Interviewer: The target is an HxlR family transcriptional regulator from Leuconostoc: MVTNTITIADNLCPATEFLKLFKGKWTVVILSEIQAGNNHYGKLMAHIPDINSRSLAIRLRELESLDIITRNVISEKPLQVAYDLTNKGSKLKVVFDNMKDWYNQFQL

The starting minibinder is: SELERILEIGRRGPAGIELAMALILARFFAGLELLWPVQEAEDAEDEGDDPEEKRRRARRREELEAILVLDIMVMAELIRMANQ

Predicted starting complex, target first:
Amino acid sequence: MVTNTITIADNLCPATEFLKLFKGKWTVVILSEIQAGNNHYGKLMAHIPDINSRSLAIRLRELESLDIITRNVISEKPLQVAYDLTNKGSKLKVVFDNMKDWYNQFQL
Amino acid sequence: SELERILEIGRRGPAGIELAMALILARFFAGLELLWPVQEAEDAEDEGDDPEEKRRRARRREELEAILVLDIMVMAELIRMANQ
């Protein structure tokens, strides 16, 4: 049944708020890279083709403001900042992955 | 309309709901592919850019977002049907 994936999304926000999570082309790729451990700004830039620094900065700030990721200072000398998925961010990533898997299953 | 046809397919029962969900997901992801370039261009705007072009781009984004919201609402309705 397809409903568990969509039910999670419906329980988190109304339709307009749910759409905000997908407004950037890069949102899911950013979350995937953070989850894979490429969670510093420089690694995100290196692993996401065609993203520019302005777009990445805008997306990271937006995702932080929505409580989808956290920004953590790992060290101060030298300054190192890492991003991690929140519980909300992890759940939303699962929703999107299942939607994409379903879409790909029927994309012939 | 296409959305009404998708909902009608879903009303045919469990197999219909699976097909309708596949169709609405295909529509939703196609719509995102139209939205993303517009959003990226808007993100790249600066103060020197033509104000009328900025307004036109924002209107286009809002139109695409409105369509995508309808897609999400159809997905929610299909889920409701599946849970009945």
């Amino acid at each position: 049944m397809v409903t568990n994936t969509i039910t999670i999304a419906d329980n988190l926000c109304p339709a307009t708020e749910f759409l905000k999570l997908f407004k950037g082309k890069w949102t899911v790729v950013i979350l995937s890279e953070i989850q894979a451990g490429n969670n510093h700004y420089g690694k995100l830039m290196a692993h996401i083709p065609d993203i520019n620094s302005r777009s990445l900065a805008i997306r990271l700030r937006e995702l932080e403001s929505l409580d989808i990721i956290t920004r953590n200072v790992i060290s101060e000398k030298p300054l190192q900042v890492a991003y991690d998925l929140t519980n909300k961010g992890s759940k939303l990533k699962v929703v999107f992955d299942n939607m994409k898997d379903w879409y790909n299953q029927f994309q012939l | 309309s296409e959305l009404e046809r998708i909902l009608e397919i879903g009303r045919r029962g469990p197999a219909g709901i699976e097909l309708a969900m596949a169709l609405i997901l295909a529509r939703f992801f196609a719509g995102l592919e139209l939205l993303w370039p517009v959003q990226e261009a808007e993100d790249a705007e600066d103060e020197g850019d033509d104000p009328e072009e900025k307004r036109r781009r924002a209107r286009r984004r809002e139109e695409l977002e409105a369509i995508l919201v309808l897609d999400i609402m159809v997905m929610a309705e299909l889920i409701r049907m599946a849970n009945q």

Designer: Every structure and binding effect here is inferred by computation, not observed.

Interviewer: In binder helix 2, W36 hydrogen-bonds to target F22's backbone and D43 pairs with target R59; helix 3's A76 has no steady partner. Would W36E, D43W and A76G strengthen binding?

Designer: No, predicted binding weakens sharply, with no reliable placement. Losing an aromatic ring and a salt bridge may both hurt.

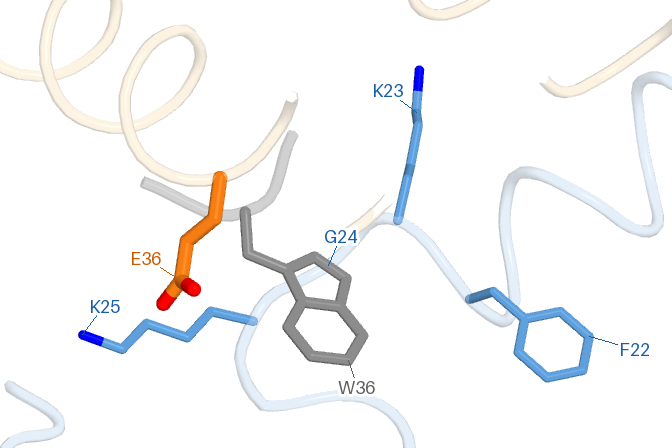
W36E beside target F22 to K25, with old side chains gray, new ones orange and target residues blue. These views use one predicted model apiece and draw its polar contacts as dashes; the text counts only contacts that most of the models share.

Interviewer: Binder L32 contacts target F22, E40 grazes target K25 and W26, and loop residue E45 grazes target R54. What's your estimate for L32A, E40A and E45S?

Designer: Much weaker, by this estimate. S45 makes a backbone hydrogen bond with target R54, but both alanines lose contact and binder E65's salt bridge to target K23 disappears, probably outweighing that gain.

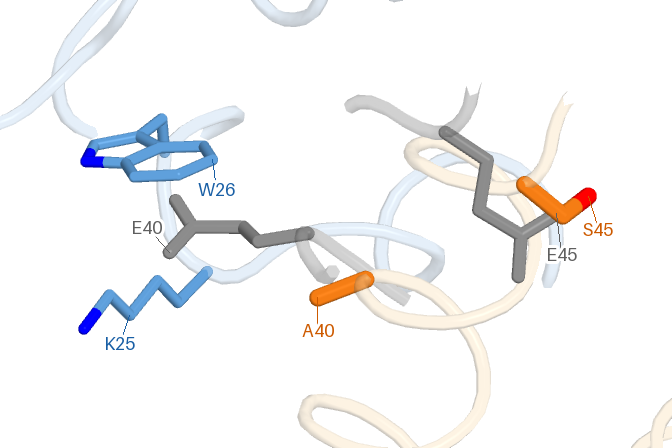
E40A and E45S with target K25 and W26.

Interviewer: Binder A26 rests against target Y103, and helix 3's L68 against target L19. A26G with L68F: keep or toss?

Designer: Toss; predicted binding worsens. G26 only skims target Y103, and F68 keeps target L19 while binder I72 loses it. Glycine may also loosen the helix.

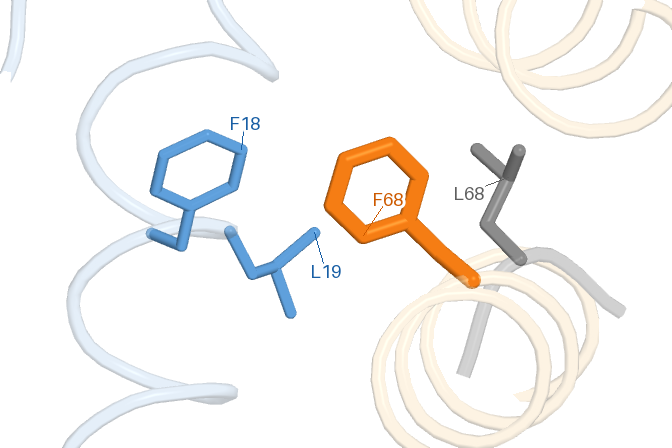
L68F near target F18 and L19.

Interviewer: I'm tempted to drop F29L, R61W and V69I. Binder F29 nestles among target F96, M99, K100 and Y103; R61 nears like-charged target K23; V69 brushes target A15, T16 and L19. Would I miss a better binder?

Designer: No, modelled binding declines. W61 lies against target K23, but binder E65's salt bridge goes, and L29 retains only target Y103. Leucine probably underfills that site.

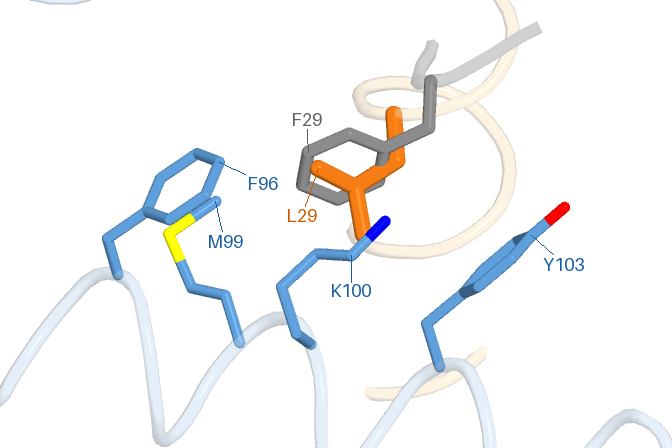
F29L among target F96, M99, K100 and Y103.

Interviewer: Are W36H, A44Q and R60E likely to reinforce the interaction? Binder W36 bonds to target F22, A44 grazes target R54, and R60 is free.

Designer: Yes, likely reinforced, so this becomes the working design. H36 keeps the backbone bond and contacts target K23 and K25, while Q44 and binder E40 hydrogen-bond to target S55. That polar network may explain the predicted gain, though no edit is isolated.

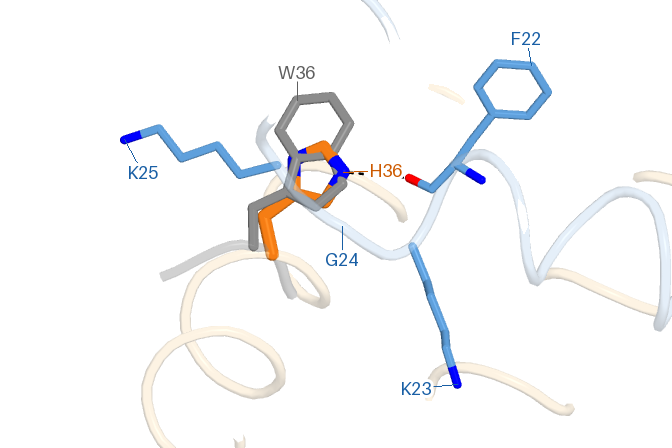
W36H beside target F22 to K25.

Interviewer: Binder E18 now skims target W102, and V69 meets target T16. Would E18R with V69I strengthen binding?

Designer: No, predicted binding stays about the same, so neither is adopted. I69 adds target L19; R18 remains peripheral, where charge seems unimportant.

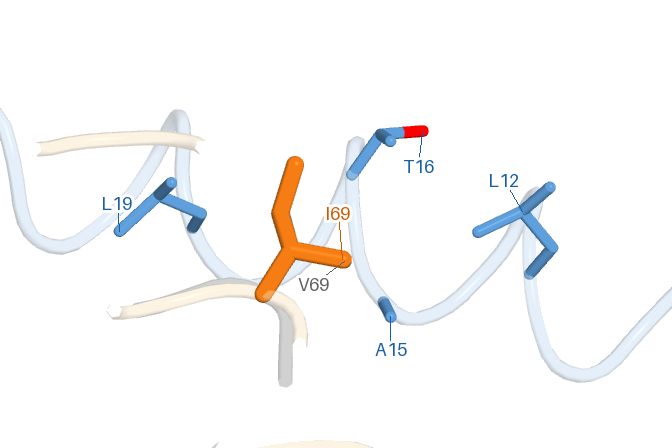
V69I near target L12, T16 and L19.

Interviewer: Binder L25 sits against target M99 and W102, and Q44 bonds to target S55. Your estimate for L25W with Q44A?

Designer: Far weaker, by this estimate. A44 cannot make that bond, W25 loses target W102, and binder F29 and L32 leave target F96. Tryptophan may be too bulky here.

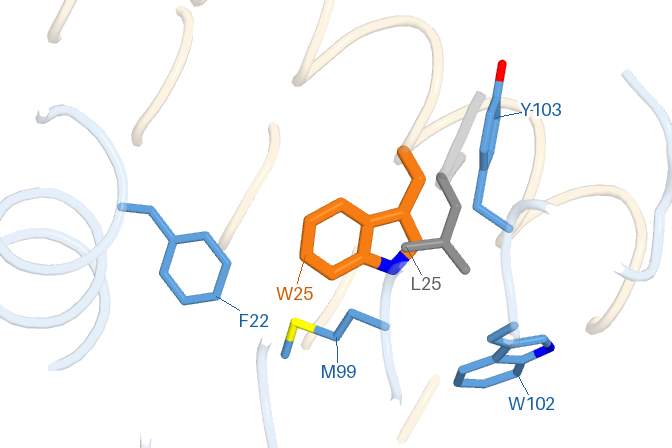
L25W near target M99, W102 and Y103.

Interviewer: E18A, L25K, F29L and E65D: keep or toss? Binder E18 is peripheral, L25 and F29 share target M99, and E65 pairs with target K23.

Designer: Toss; predicted binding collapses, leaving no dependable structure. Lysine in a hydrophobic patch is one suspect, alongside the smaller side chains at 29 and 65.

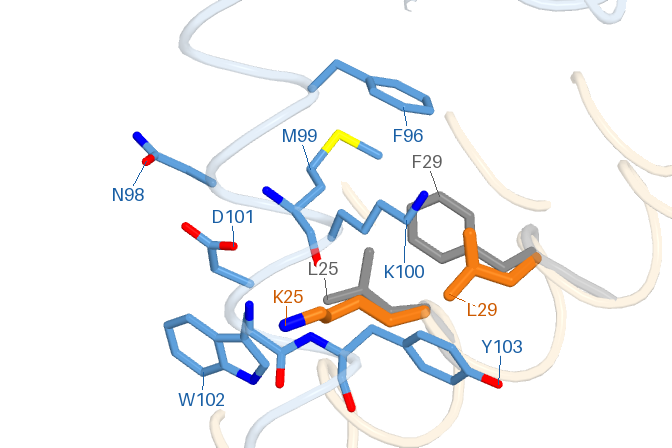
L25K and F29L overlaid on the earlier pose, near target F96, M99, W102 and Y103.

Interviewer: Would skipping E18Q, V69I and R80A mean missing a better binder? Binder E18 grazes target W102, V69 meets target T16, and R80 grazes target T7.

Designer: No, it is predicted to bind similarly. I69 trades target T16 for L19, Q18 remains marginal, and A80 detaches, apparently at little cost.

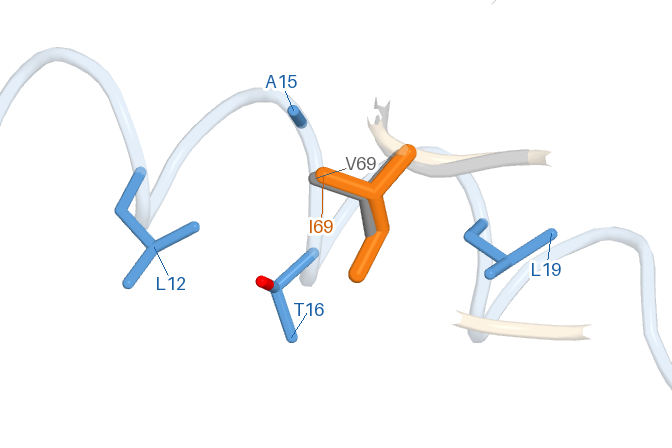
V69I beside target T16 and L19.

Interviewer: Binder A26 contacts target Y103, F28 contacts target M99, E40 bonds to target W26 and S55, and E45 makes a backbone bond with target R54. Would A26G, F28H, E40S and E45Q reinforce things?

Designer: No, the prediction is badly undermined, with no trustworthy arrangement. Hydrophobic packing and polar reach plausibly suffer together.

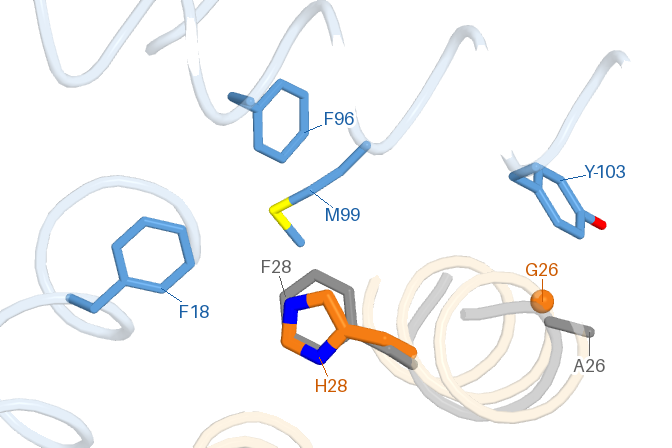
F28H and A26G overlaid on the earlier pose, near target F96, M99 and Y103.

Interviewer: Would L35Q, E40D and E45D strengthen binding? Binder L35 leans on target K23; the glutamates hold the bonds just described.

Designer: No, predicted binding falls steeply, and placement is uncertain. Aspartate keeps the charge but may not reach, while glutamine may suit lysine's hydrocarbon stem poorly.

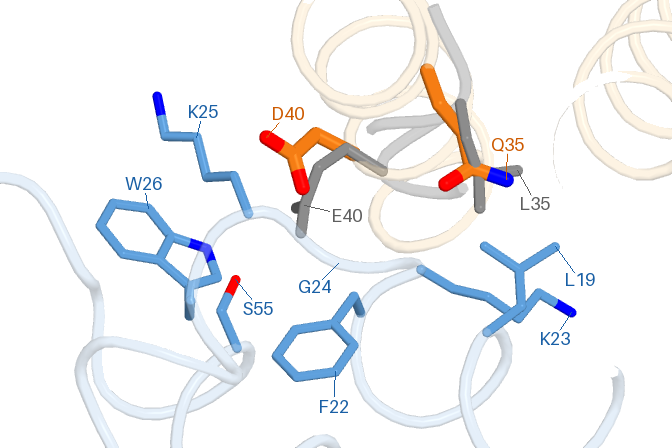
E40D and L35Q near target K23, W26 and S55.

Interviewer: Your estimate for V69I with I79V? In binder helix 3, V69 meets target T16 and I79 has no steady partner.

Designer: Binding is preserved, by this estimate, and the working design stands. I69 adds target L19 and binder E18 reaches target F106, seemingly too little to matter.

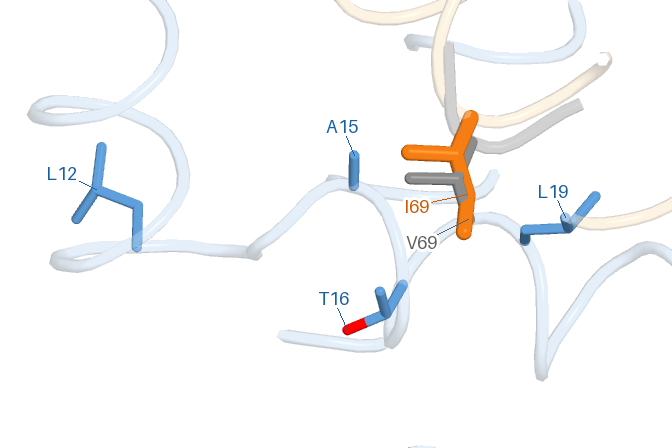
V69I with target A15, T16 and L19.

Interviewer: E18W, A22E, E40S and M73Y: keep or toss? Binder E18 skims target W102, A22 faces target F106, E40 bonds to target W26 and S55, and M73 contacts target N11 and L12.

Designer: Toss; computed binding is far worse, without a credible complex. Charge against phenylalanine, added bulk or the shortened residue 40 could each contribute.

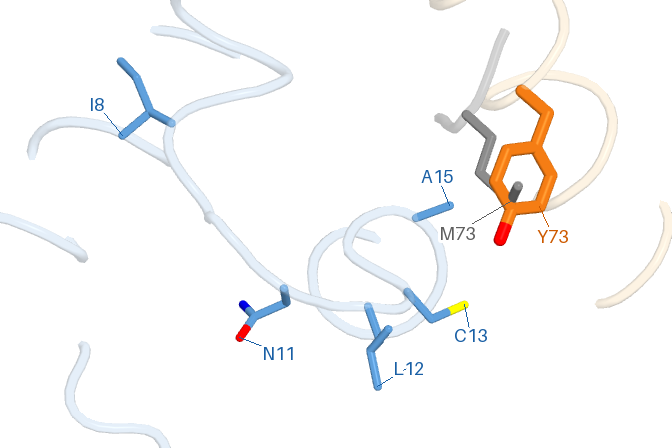
M73Y near target I8, N11 and L12.

Interviewer: Suppose I drop A22I, H36E, M73V and R80Y. Binder A22 faces target F106, H36 bonds to target F22, M73 contacts target N11 and L12, and R80 grazes target T7. Any loss?

Designer: No, predicted binding drops heavily, with no convincing fit. Glutamate at 36 cannot normally donate the backbone hydrogen bond, and isoleucine may crowd position 22.

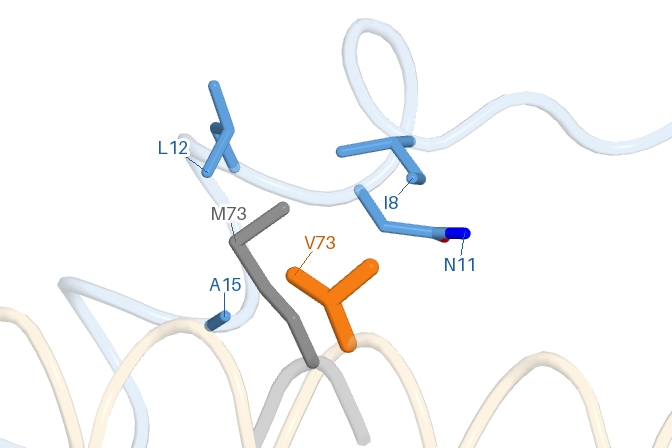
M73V near target N11, L12 and A15.

Interviewer: Binder L68 and V69 cover target L19 and T16. Are L68A and V69S likely to reinforce the interaction?

Designer: No, likely undermined in the model. A68 still meets target L19, but S69 only brushes it, and binder L32 leaves target F96. Less hydrophobic cover is a plausible cause.

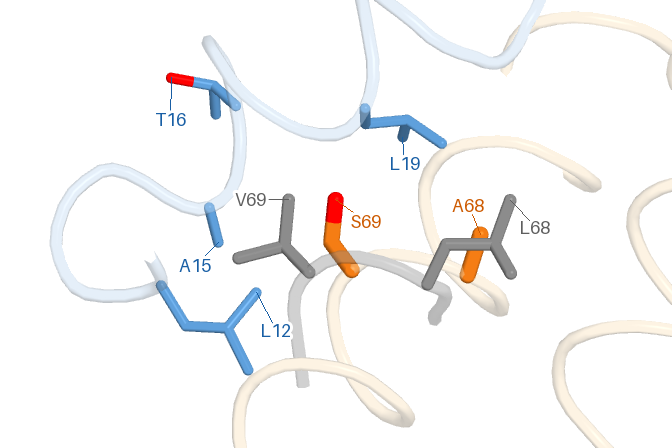
V69S and L68A beside target T16 and L19.

Interviewer: Would L34K, L35I, V69I and I79V strengthen binding? Binder L35 contacts target K23 and V69 target T16; L34 and I79 lack steady partners.

Designer: Yes, predicted binding gets stronger, giving a new working design. I69 spans target L12, T16 and L19, I35 keeps target K23, and binder E65 now nestles against that lysine too. V69I with I79V was neutral, so the helix 2 edits probably contribute, alone or in combination.

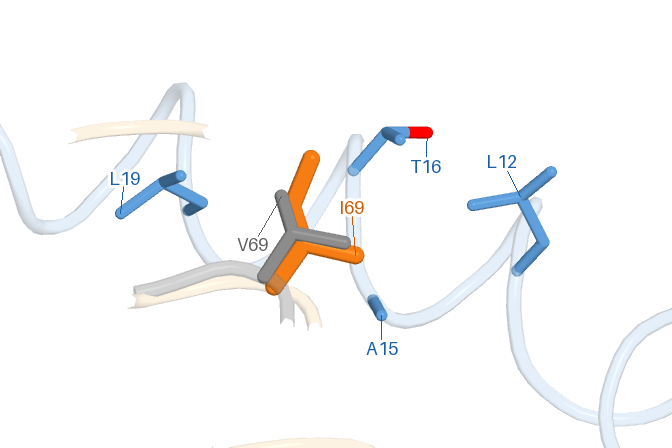
V69I against target L12, T16 and L19.

Interviewer: Your estimate for R11K, E45R and D46G? Binder R11, in helix 1, grazes target V2; loop residues E45 and D46 engage target R54 by backbone bond and salt bridge.

Designer: Preserved, by this estimate, so none carries forward. R45 keeps the backbone bond, while K11 and G46 make no lasting contact. That salt bridge seems dispensable.

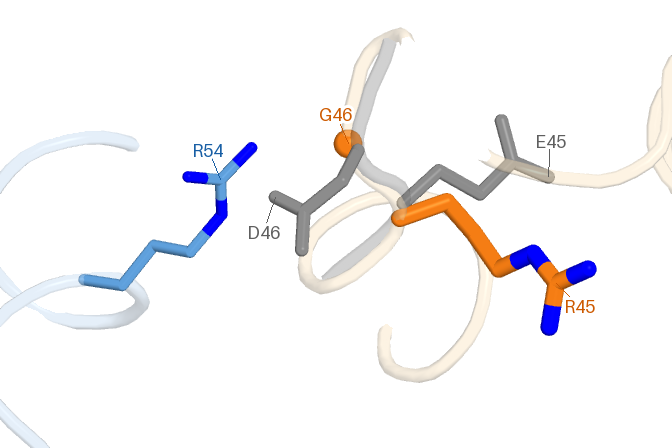
E45R and D46G beside target R54.

Interviewer: In binder helix 3, E62 is free and M75 contacts target M99. E62R with M75S: keep or toss?

Designer: Keep; predicted binding improves, and both join the working design. Neither new residue steadily touches the target, so contacts don't explain it.

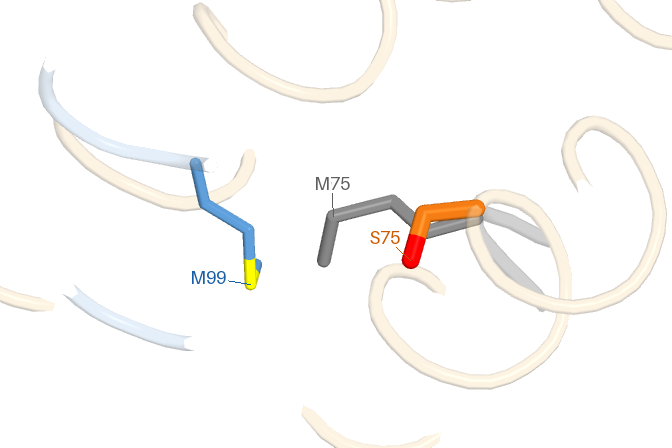
M75S near target M99.

Interviewer: I'm tempted to drop M21Y, F28W, H36S and R80N. Binder M21 and F28 contact target W102 and M99; H36 and R80 hydrogen-bond to target F22 and N11. Would I miss anything?

Designer: No, predicted binding declines drastically, with no reliable docking. Larger rings may crowd the interface, and shorter polar residues may miss their partners.

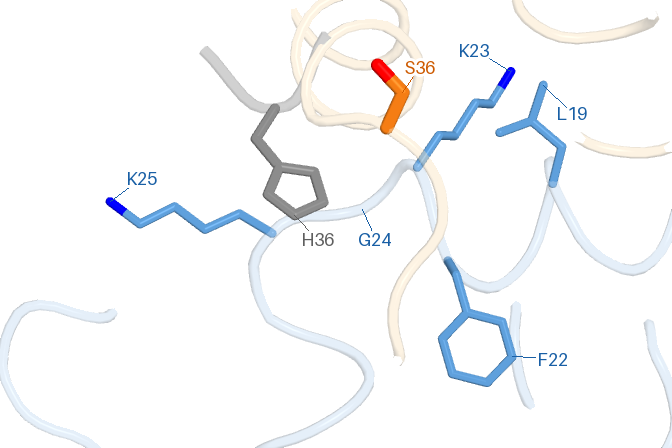
H36S overlaid on the earlier pose, near target F22 to K25.

Interviewer: Which candidate is best overall?

Designer: The one that adds E62R and M75S, retaining W36H, A44Q, R60E, L34K, L35I, V69I and I79V. It is predicted to bind far better than the start, with a confidently modelled interface: SELERILEIGRRGPAGIELAMALILARFFAGLEKIHPVQEAEDQEDEGDDPEEKRRRARERRELEAILILDIMVSAELVRMANQ

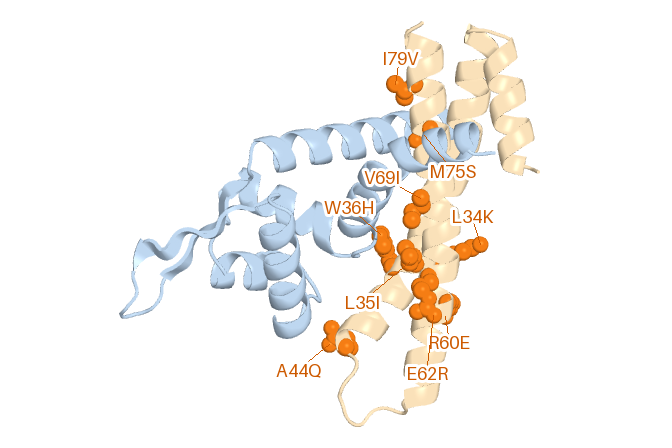
The final complex, target pale blue and binder pale orange, with changed side chains as orange spheres.

Interviewer: What does this target want from a binder?

Designer: The predictions favor fitted hydrophobic side chains on two helices. Binder L25, F28, F29 and L32 cover the patch formed by target F96, M99, W102 and Y103, with small A22 and A26 alongside. Binder L68, I69, I72 and M73 cover the target helix from N11 to L19.

They also favor polar groups with enough reach: histidine at binder 36 for target F22's backbone, glutamate at 40 and glutamine at 44 for target S55, and acids at 43 and 65 for target R59 and K23. Binder positions 18 and 45 look more tolerant.

Since edits came in groups, individual blame is tentative, but the predictions argue against charge or extra bulk in the hydrophobic patch, leucine at 29, glycine at 26, and shortening residue 40.